# Designing a minibinder against Tudor domain-containing protein 7

The target, Tudor domain-containing protein 7 or a portion of it: ENLYFQGMLEGDLVSKMLRAVLQSHKNGVALPRLQGEYRSLTGDWIPFKQLGFPTLEAYLRSVPAVVRIETSRSGEITCYAMACTETAR

The starting binder, 71 residues long: SFDEEIQRKIDEVEEILSSPDIDEEKLKRIEELLRELIKMLRKAPSDREALKFLRMIWRLFKMYIEIRARQ

Folding the sequences together gives this model.
Amino acid sequence: ENLYFQGMLEGDLVSKMLRAVLQSHKNGVALPRLQGEYRSLTGDWIPFKQLGFPTLEAYLRSVPAVVRIETSRSGEITCYAMACTETAR
Amino acid sequence: SFDEEIQRKIDEVEEILSSPDIDEEKLKRIEELLRELIKMLRKAPSDREALKFLRMIWRLFKMYIEIRARQ
């Protein structure tokens, strides 16, 4: 009954908090550190399973308007705020 | 003010969540307030300035979810 409302509201809140976290890290956040940084600023983990995703990476790929994912030659993944691209000041 | 209006709505949600008897009418009121709060935060100058309120709203949302799960 309330699952649609809960899912929409949860998604909106998480997206806004994620954007704020990434905007505070202009040089990006390595994927293994993202949950720690998110928790530090918001007080809770990114709830990707409750949002319907099997992994954190799957969730992040679902919100390309919020986060840009880049992979290095060594396979390391870094997350950036979409509004703060490599050319943004 | 914008901040005062947001704070007042947050305070109302907290008051309802602290009440001893939370019926369906009160739960629907919380839902309405949370929807309004999210709409208002879309207008914030930046997500960083909104972070204080987002943390508060997220905690209230989790309390709401817990109560709904018991219904």

The binder's second and third helices, with the loop between them, rest against a mostly helical site. There the target offers hydrophobic Phe5, Leu9, Leu13, Val14, Met17, Ala20 and Leu41, alongside charged Glu10, Asp12, Lys16 and Asp44. All structures and binding effects described here are computed predictions, not measurements.

Every mutation is in the binder, and each variant is compared with the current lead, initially the starting design.

## Variant 1

Is the Ile38→Asn variant predicted to bind more tightly or more loosely than the current lead?

More tightly, and it becomes the lead. In helix 2, Ile38 packs against the target's Leu9, Asp12, Leu13 and Lys16. Asparagine keeps Leu9, gives up Leu13 and hydrogen-bonds to Asp12 and Lys16. An amide probably suits these charged neighbours better than a hydrocarbon does.

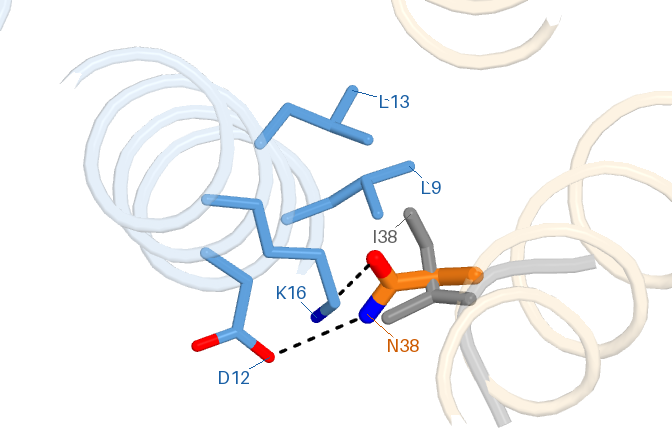
Ile38→Asn beside target Leu9, Asp12, Leu13 and Lys16, with the old side chain gray, the new one orange and target residues blue. Here and below, any dashes link polar atoms that lie close in one sampled model; the text follows the consensus of the predictions, so the two can differ.

## Variant 2

Is modelled complex formation favoured or disfavoured by Phe61→His?

Strongly disfavoured. Phe61, in helix 3, lies against the target's Gln6, Leu9, Glu10 and Leu13. With histidine, no reliable binding arrangement emerges. A smaller, polar ring is plausibly a poor partner for the leucines.

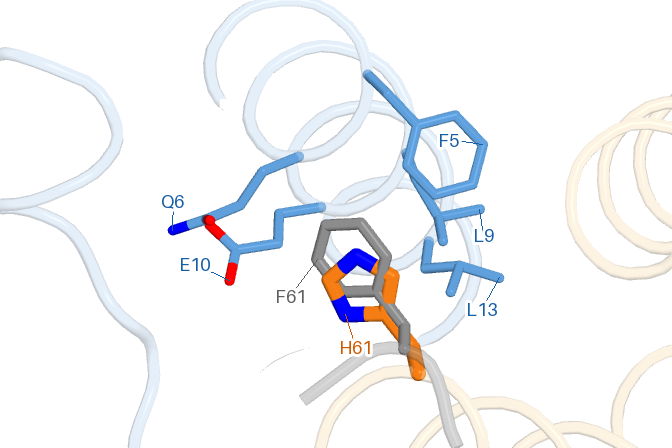
Phe61→His with target Phe5, Gln6, Leu9, Glu10 and Leu13.

## Variant 3

Is Leu54→Val likely to hurt the predicted interaction?

Yes, it likely does. Both side chains touch the target's Lys16 and Met17 from helix 3. Elsewhere, binder Tyr64 loses target Gln6, while binder Glu31 gains a hydrogen bond to target Asn2 and binder Arg42 a salt bridge to target Asp12. These shifts do not clearly explain the decline.

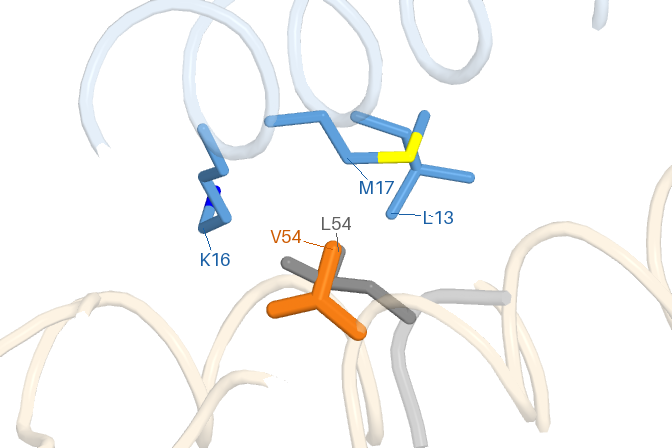
Leu54→Val with target Leu13, Lys16 and Met17.

## Variant 4

Is the Lys62→Tyr variant a stronger predicted binder than the current lead?

No, it is much weaker. Lys62, in helix 3, forms a salt bridge with Asp44 in a target loop. Tyrosine cannot supply that positive charge, which may be why the variant cannot be placed on the target with confidence.

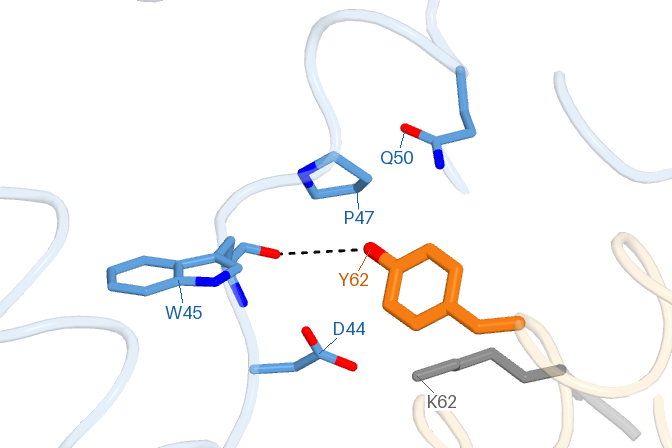
Lys62→Tyr with target Asp44, Trp45, Pro47 and Gln50.

## Variant 5

Should Phe61→Met tighten or loosen the computed binding?

It loosens it. Methionine keeps the target's Gln6 and Leu9 but loses Glu10 and Leu13, and binder Tyr64 leaves Gln6. Although hydrophobic, the flexible chain seems an inadequate substitute for a broad, flat ring.

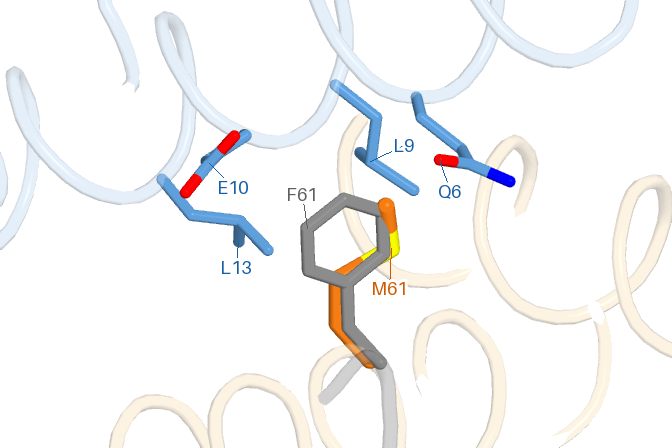
Phe61→Met with target Gln6, Leu9, Glu10 and Leu13.

## Variant 6

Does Ser46→Ile favour or disfavour the predicted complex?

It favours it, and the mutation is carried forward. Ser46, in the loop between helices 2 and 3, has no lasting target contact. Isoleucine reaches the target's Ala20, and this added hydrophobic packing apparently outweighs the loss of binder Tyr64's contact with target Gln6.

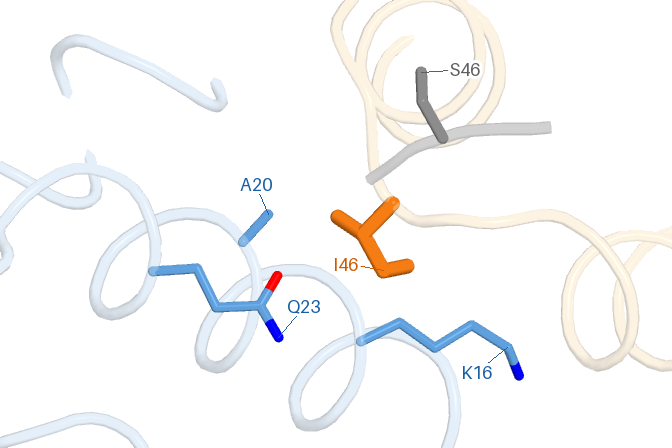
Ser46→Ile with target Lys16, Ala20 and Gln23, the old binder superimposed on the new pose.

## Variant 7

Are Glu31→Leu, Arg42→Asn, Ile46→Lys and Trp58→Phe together expected to hurt the interaction?

No, it probably stays about the same, so the lead is unchanged. In helix 3, Trp58 spans the target's Glu10, Leu13, Val14, Met17 and Pro47 and hydrogen-bonds to Asp44. Phenylalanine retains only Leu13 and Met17, adding Thr42. Binder Lys46 loses target Ala20.

In helix 2, Leu31 exchanges target Phe5 for Asn2, and Asn42 hydrogen-bonds to target Lys16, which arginine only grazes. Gains may offset losses, but the individual effects cannot be separated.

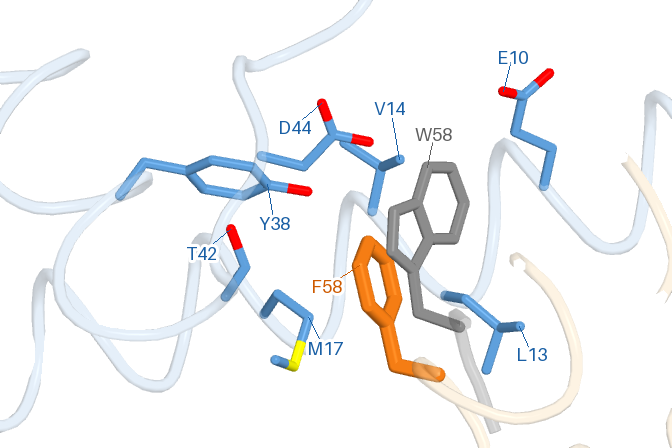
Trp58→Phe with target Glu10, Leu13, Val14, Met17, Tyr38, Thr42 and Asp44.

## Variant 8

Do Glu31→Thr, Leu34→Phe, Leu51→Pro and Phe61→Leu make a stronger predicted binder?

No, a far weaker one. Binder Leu61 loses the target's Gln6 and Leu13, and binder Asn38 stops hydrogen-bonding to target Lys16. In helix 2, Thr31 keeps target Phe5, and Phe34 touches it as well as Leu9. Pro51 still meets target Leu41, but proline may distort helix 3. Both the proline and the missing ring at 61 are plausible causes.

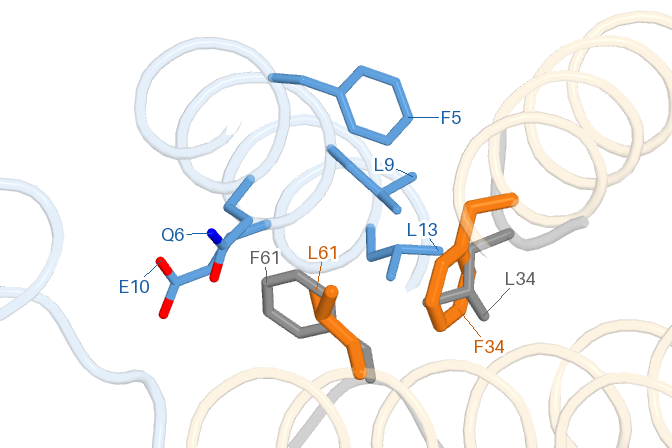
Phe61→Leu and Leu34→Phe with target Phe5, Gln6, Leu9, Glu10 and Leu13.

## Variant 9

With Ile46 now present, is the Phe61→Met variant modelled to bind more tightly or more loosely than the current lead?

Much more loosely. This time methionine holds the target's Leu9, Glu10 and Leu13 but misses Gln6, and binder Asn38 loses a backbone hydrogen bond with target Lys16. In neither background does methionine cover the whole patch that phenylalanine does.

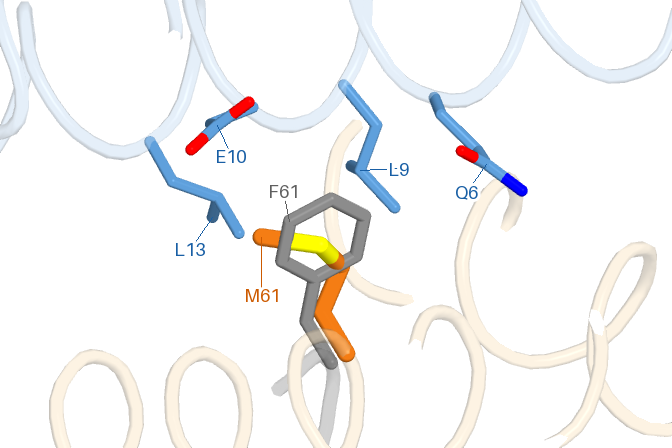
Phe61→Met with target Gln6, Leu9, Glu10 and Leu13.

## Variant 10

Is computed complex formation favoured or disfavoured by Glu31→Val, Leu54→Phe, Tyr64→Phe and Arg68→Gln?

Heavily disfavoured. Binder Val31 and Phe54 keep their predecessors' partners. Late in helix 3, Phe64 loses target Phe5 and only brushes Gln6, to which Gln68 now hydrogen-bonds. Meanwhile, target Lys16 loses its hydrogen bonds with binder Asn38 and its packing with binder Leu41. The bulkier Phe54 could be crowding that lysine, though no variant tests it alone.

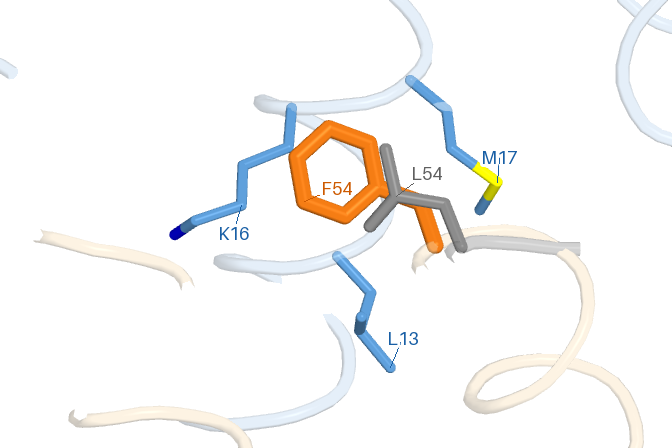
Leu54→Phe with target Leu13, Lys16 and Met17.

## Variant 11

Would Ser18→Asn, Arg42→Asp, Ala50→Tyr and Ile65→Lys be expected to harm the interaction?

No, they should help, and all four enter the lead. Binder Asp42 forms a salt bridge with target Lys16, replacing a like charge with an opposite one. In helix 3, Lys65 keeps isoleucine's packing on target Gln6 and adds a salt bridge to Glu10 and a hydrogen bond to Gln50.

Binder Tyr50 grazes target Lys16, which alanine does not reach, and position 18 in helix 1 stays out of contact. Better charge pairing is the likely explanation, although no single mutation can take the credit.

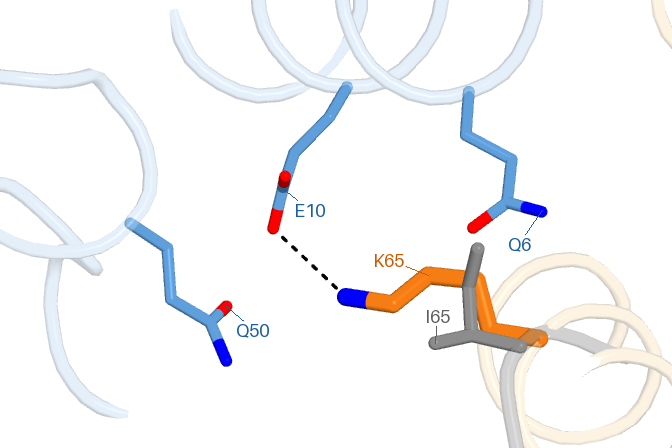
Ile65→Lys with target Gln6, Glu10 and Gln50.

## Variant 12

Is the variant with Arg8→Ala, Lys28→Arg, Leu51→Thr and Met63→Lys a stronger predicted binder than the current lead?

No, it is about equivalent and is not kept. Binder positions 8, 28 and 63 make no persistent target contact before or after. Thr51 packs against target Leu41 as leucine does, suggesting room for a smaller, more polar residue.

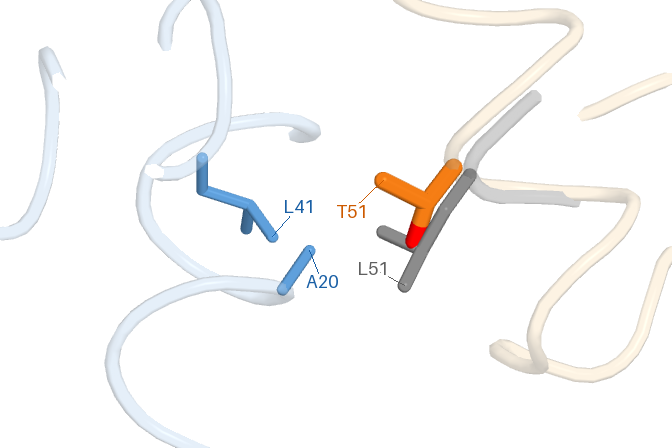
Leu51→Thr with target Ala20 and Leu41.

## Variant 13

Does Leu54→Ile make the modelled binding tighter or looser?

Neither; the variant binds about as well in the prediction, and leucine stays. Isoleucine, similar in size and hydrophobicity, preserves the packing on target Lys16 and Met17. Binder Tyr50 also settles against Lys16, without evident benefit.

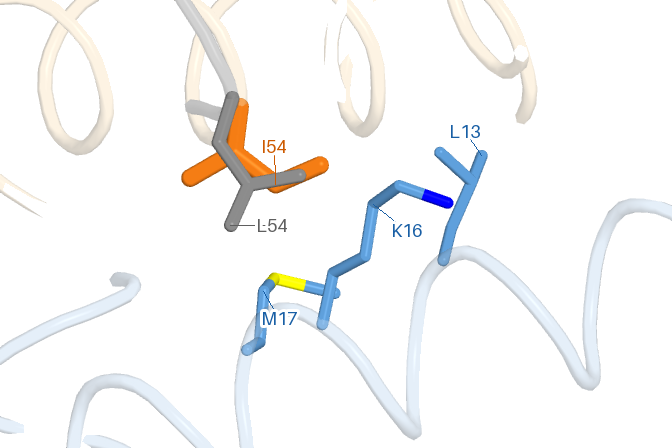
Leu54→Ile with target Leu13, Lys16 and Met17.

## Variant 14

In the current lead, is predicted complex formation favoured or disfavoured by Leu54→Val?

Neither; it is essentially unaffected, and the lead stands. Valine keeps target Lys16 and Met17, while binder Tyr50 packs on target Lys16 and Ala20 and binder Ile46 reaches target Gln23. Both of these neighbours are absent from variant 3, so they may compensate here for the shorter side chain.

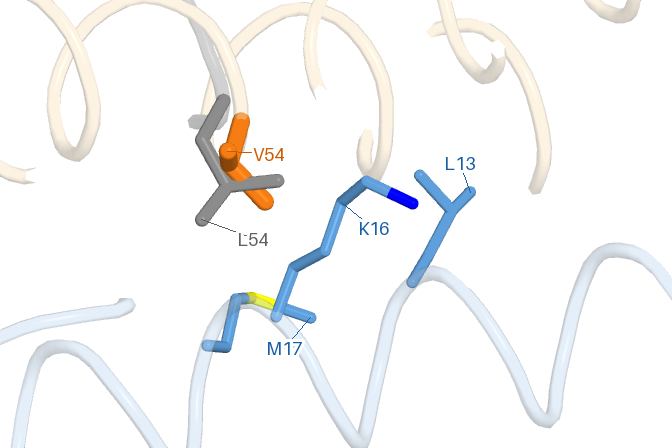
Leu54→Val with target Leu13, Lys16 and Met17.

## Variant 15

Is Ile46→Val likely to hurt the computed interaction?

No, it probably changes little, and isoleucine is retained. In the current lead, Ile46 touches the target's Arg19 and Ala20. Valine keeps only Ala20, while binder Tyr50 packs on target Lys16. A modest hydrophobic contact with Ala20 may be enough for this loop position.

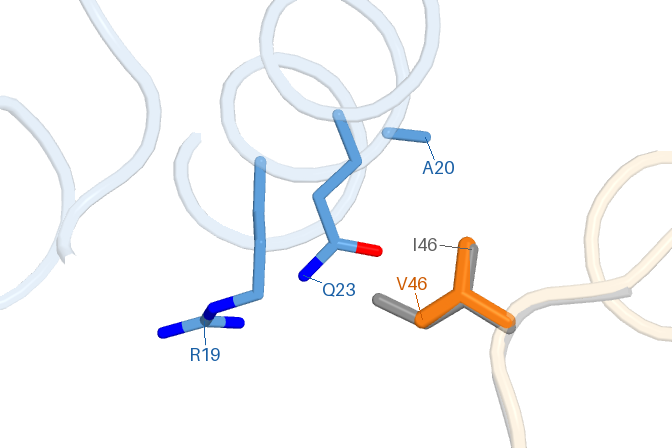
Ile46→Val with target Arg19, Ala20 and Gln23.

## Variant 16

Do Leu34→Ile, Arg35→Tyr, Asn38→Gln and Tyr64→Lys give a stronger predicted binder?

No, a much weaker one. The new residues at 34, 35 and 64 lose steady contact with the target's Leu9, Phe5 and Gln6 patch. Gln38 merely skims target Phe5, without asparagine's hydrogen bonds to Asp12 and Lys16. Binder Asp42 also loses its salt bridge. Helix 2 appears largely disengaged, though the responsible mutation is unclear.

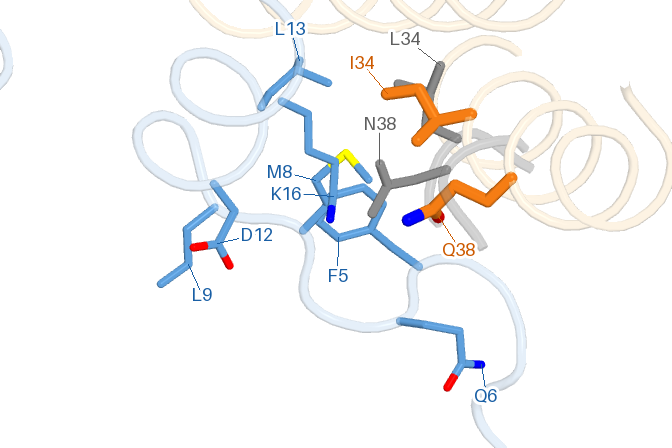
Asn38→Gln and Leu34→Ile with target Phe5, Gln6, Met8, Leu9, Asp12, Leu13 and Lys16.

## Variant 17

With Glu15→Ala, Lys28→Arg, Arg35→Ala and Lys52→Tyr, is binding expected to be tighter or looser?

Neither; it is about the same, so the lead remains. Binder positions 15, 28 and 52 stay clear of the target. Ala35 keeps only a faint touch on target Phe5, suggesting that arginine's packing there contributes little.

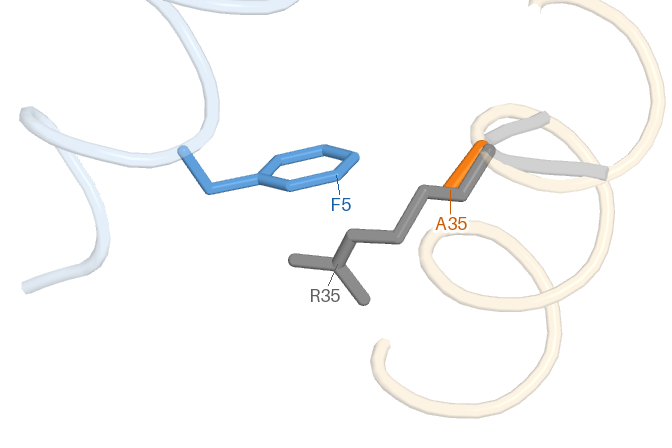
Arg35→Ala with target Phe5.

## What this target wants from a binder

The best design is variant 11: SFDEEIQRKIDEVEEILNSPDIDEEKLKRIEELLRELNKMLDKAPIDREYLKFLRMIWRLFKMYKEIRARQ

It carries Ser18→Asn, Ile38→Asn, Arg42→Asp, Ser46→Ile, Ala50→Tyr and Ile65→Lys. It is predicted to bind far better than the start, with a confidently modelled interface.

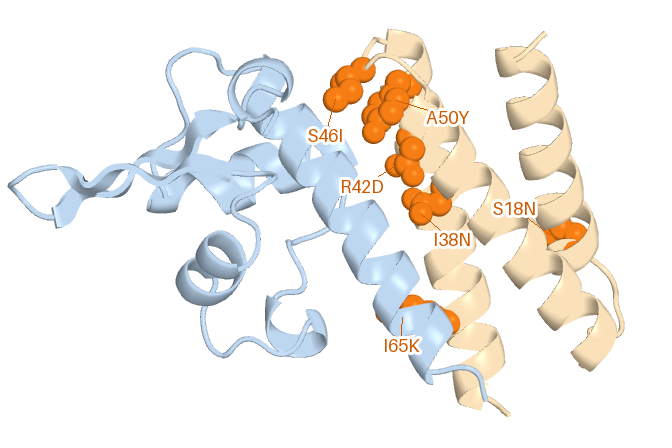
The final complex, with the target pale blue, the binder pale orange and side chains that differ from the start as orange spheres.

The predictions favour a hydrophobic centre on helix 3. Binder Phe61 covers target Leu9 and Leu13, with binder Ile57 and Trp58 also meeting Leu13, although phenylalanine at 58 is tolerated in one combination. Position 54 suits leucine or isoleucine against target Met17, while valine's effect depends on the background. In the loop, isoleucine or valine at 46 serves target Ala20.

Around that centre, they favour complementary polar groups: binder Asn38 for target Asp12 and Lys16, and binder Lys62 for target Asp44. Binder Asp42 and Lys65, paired with target Lys16 and Glu10, are supported as part of a group.

The predictions argue against replacing Phe61 with histidine or methionine, or Lys62 with tyrosine. Proline at 51, phenylalanine at 54, leucine at 61 and glutamine at 38 deserve caution, though each appears only in combination. So do changes that pull binder Asn38 away from target Lys16 and Asp12, or binder Leu34 and Tyr64 away from the patch around target Leu9 and Phe5.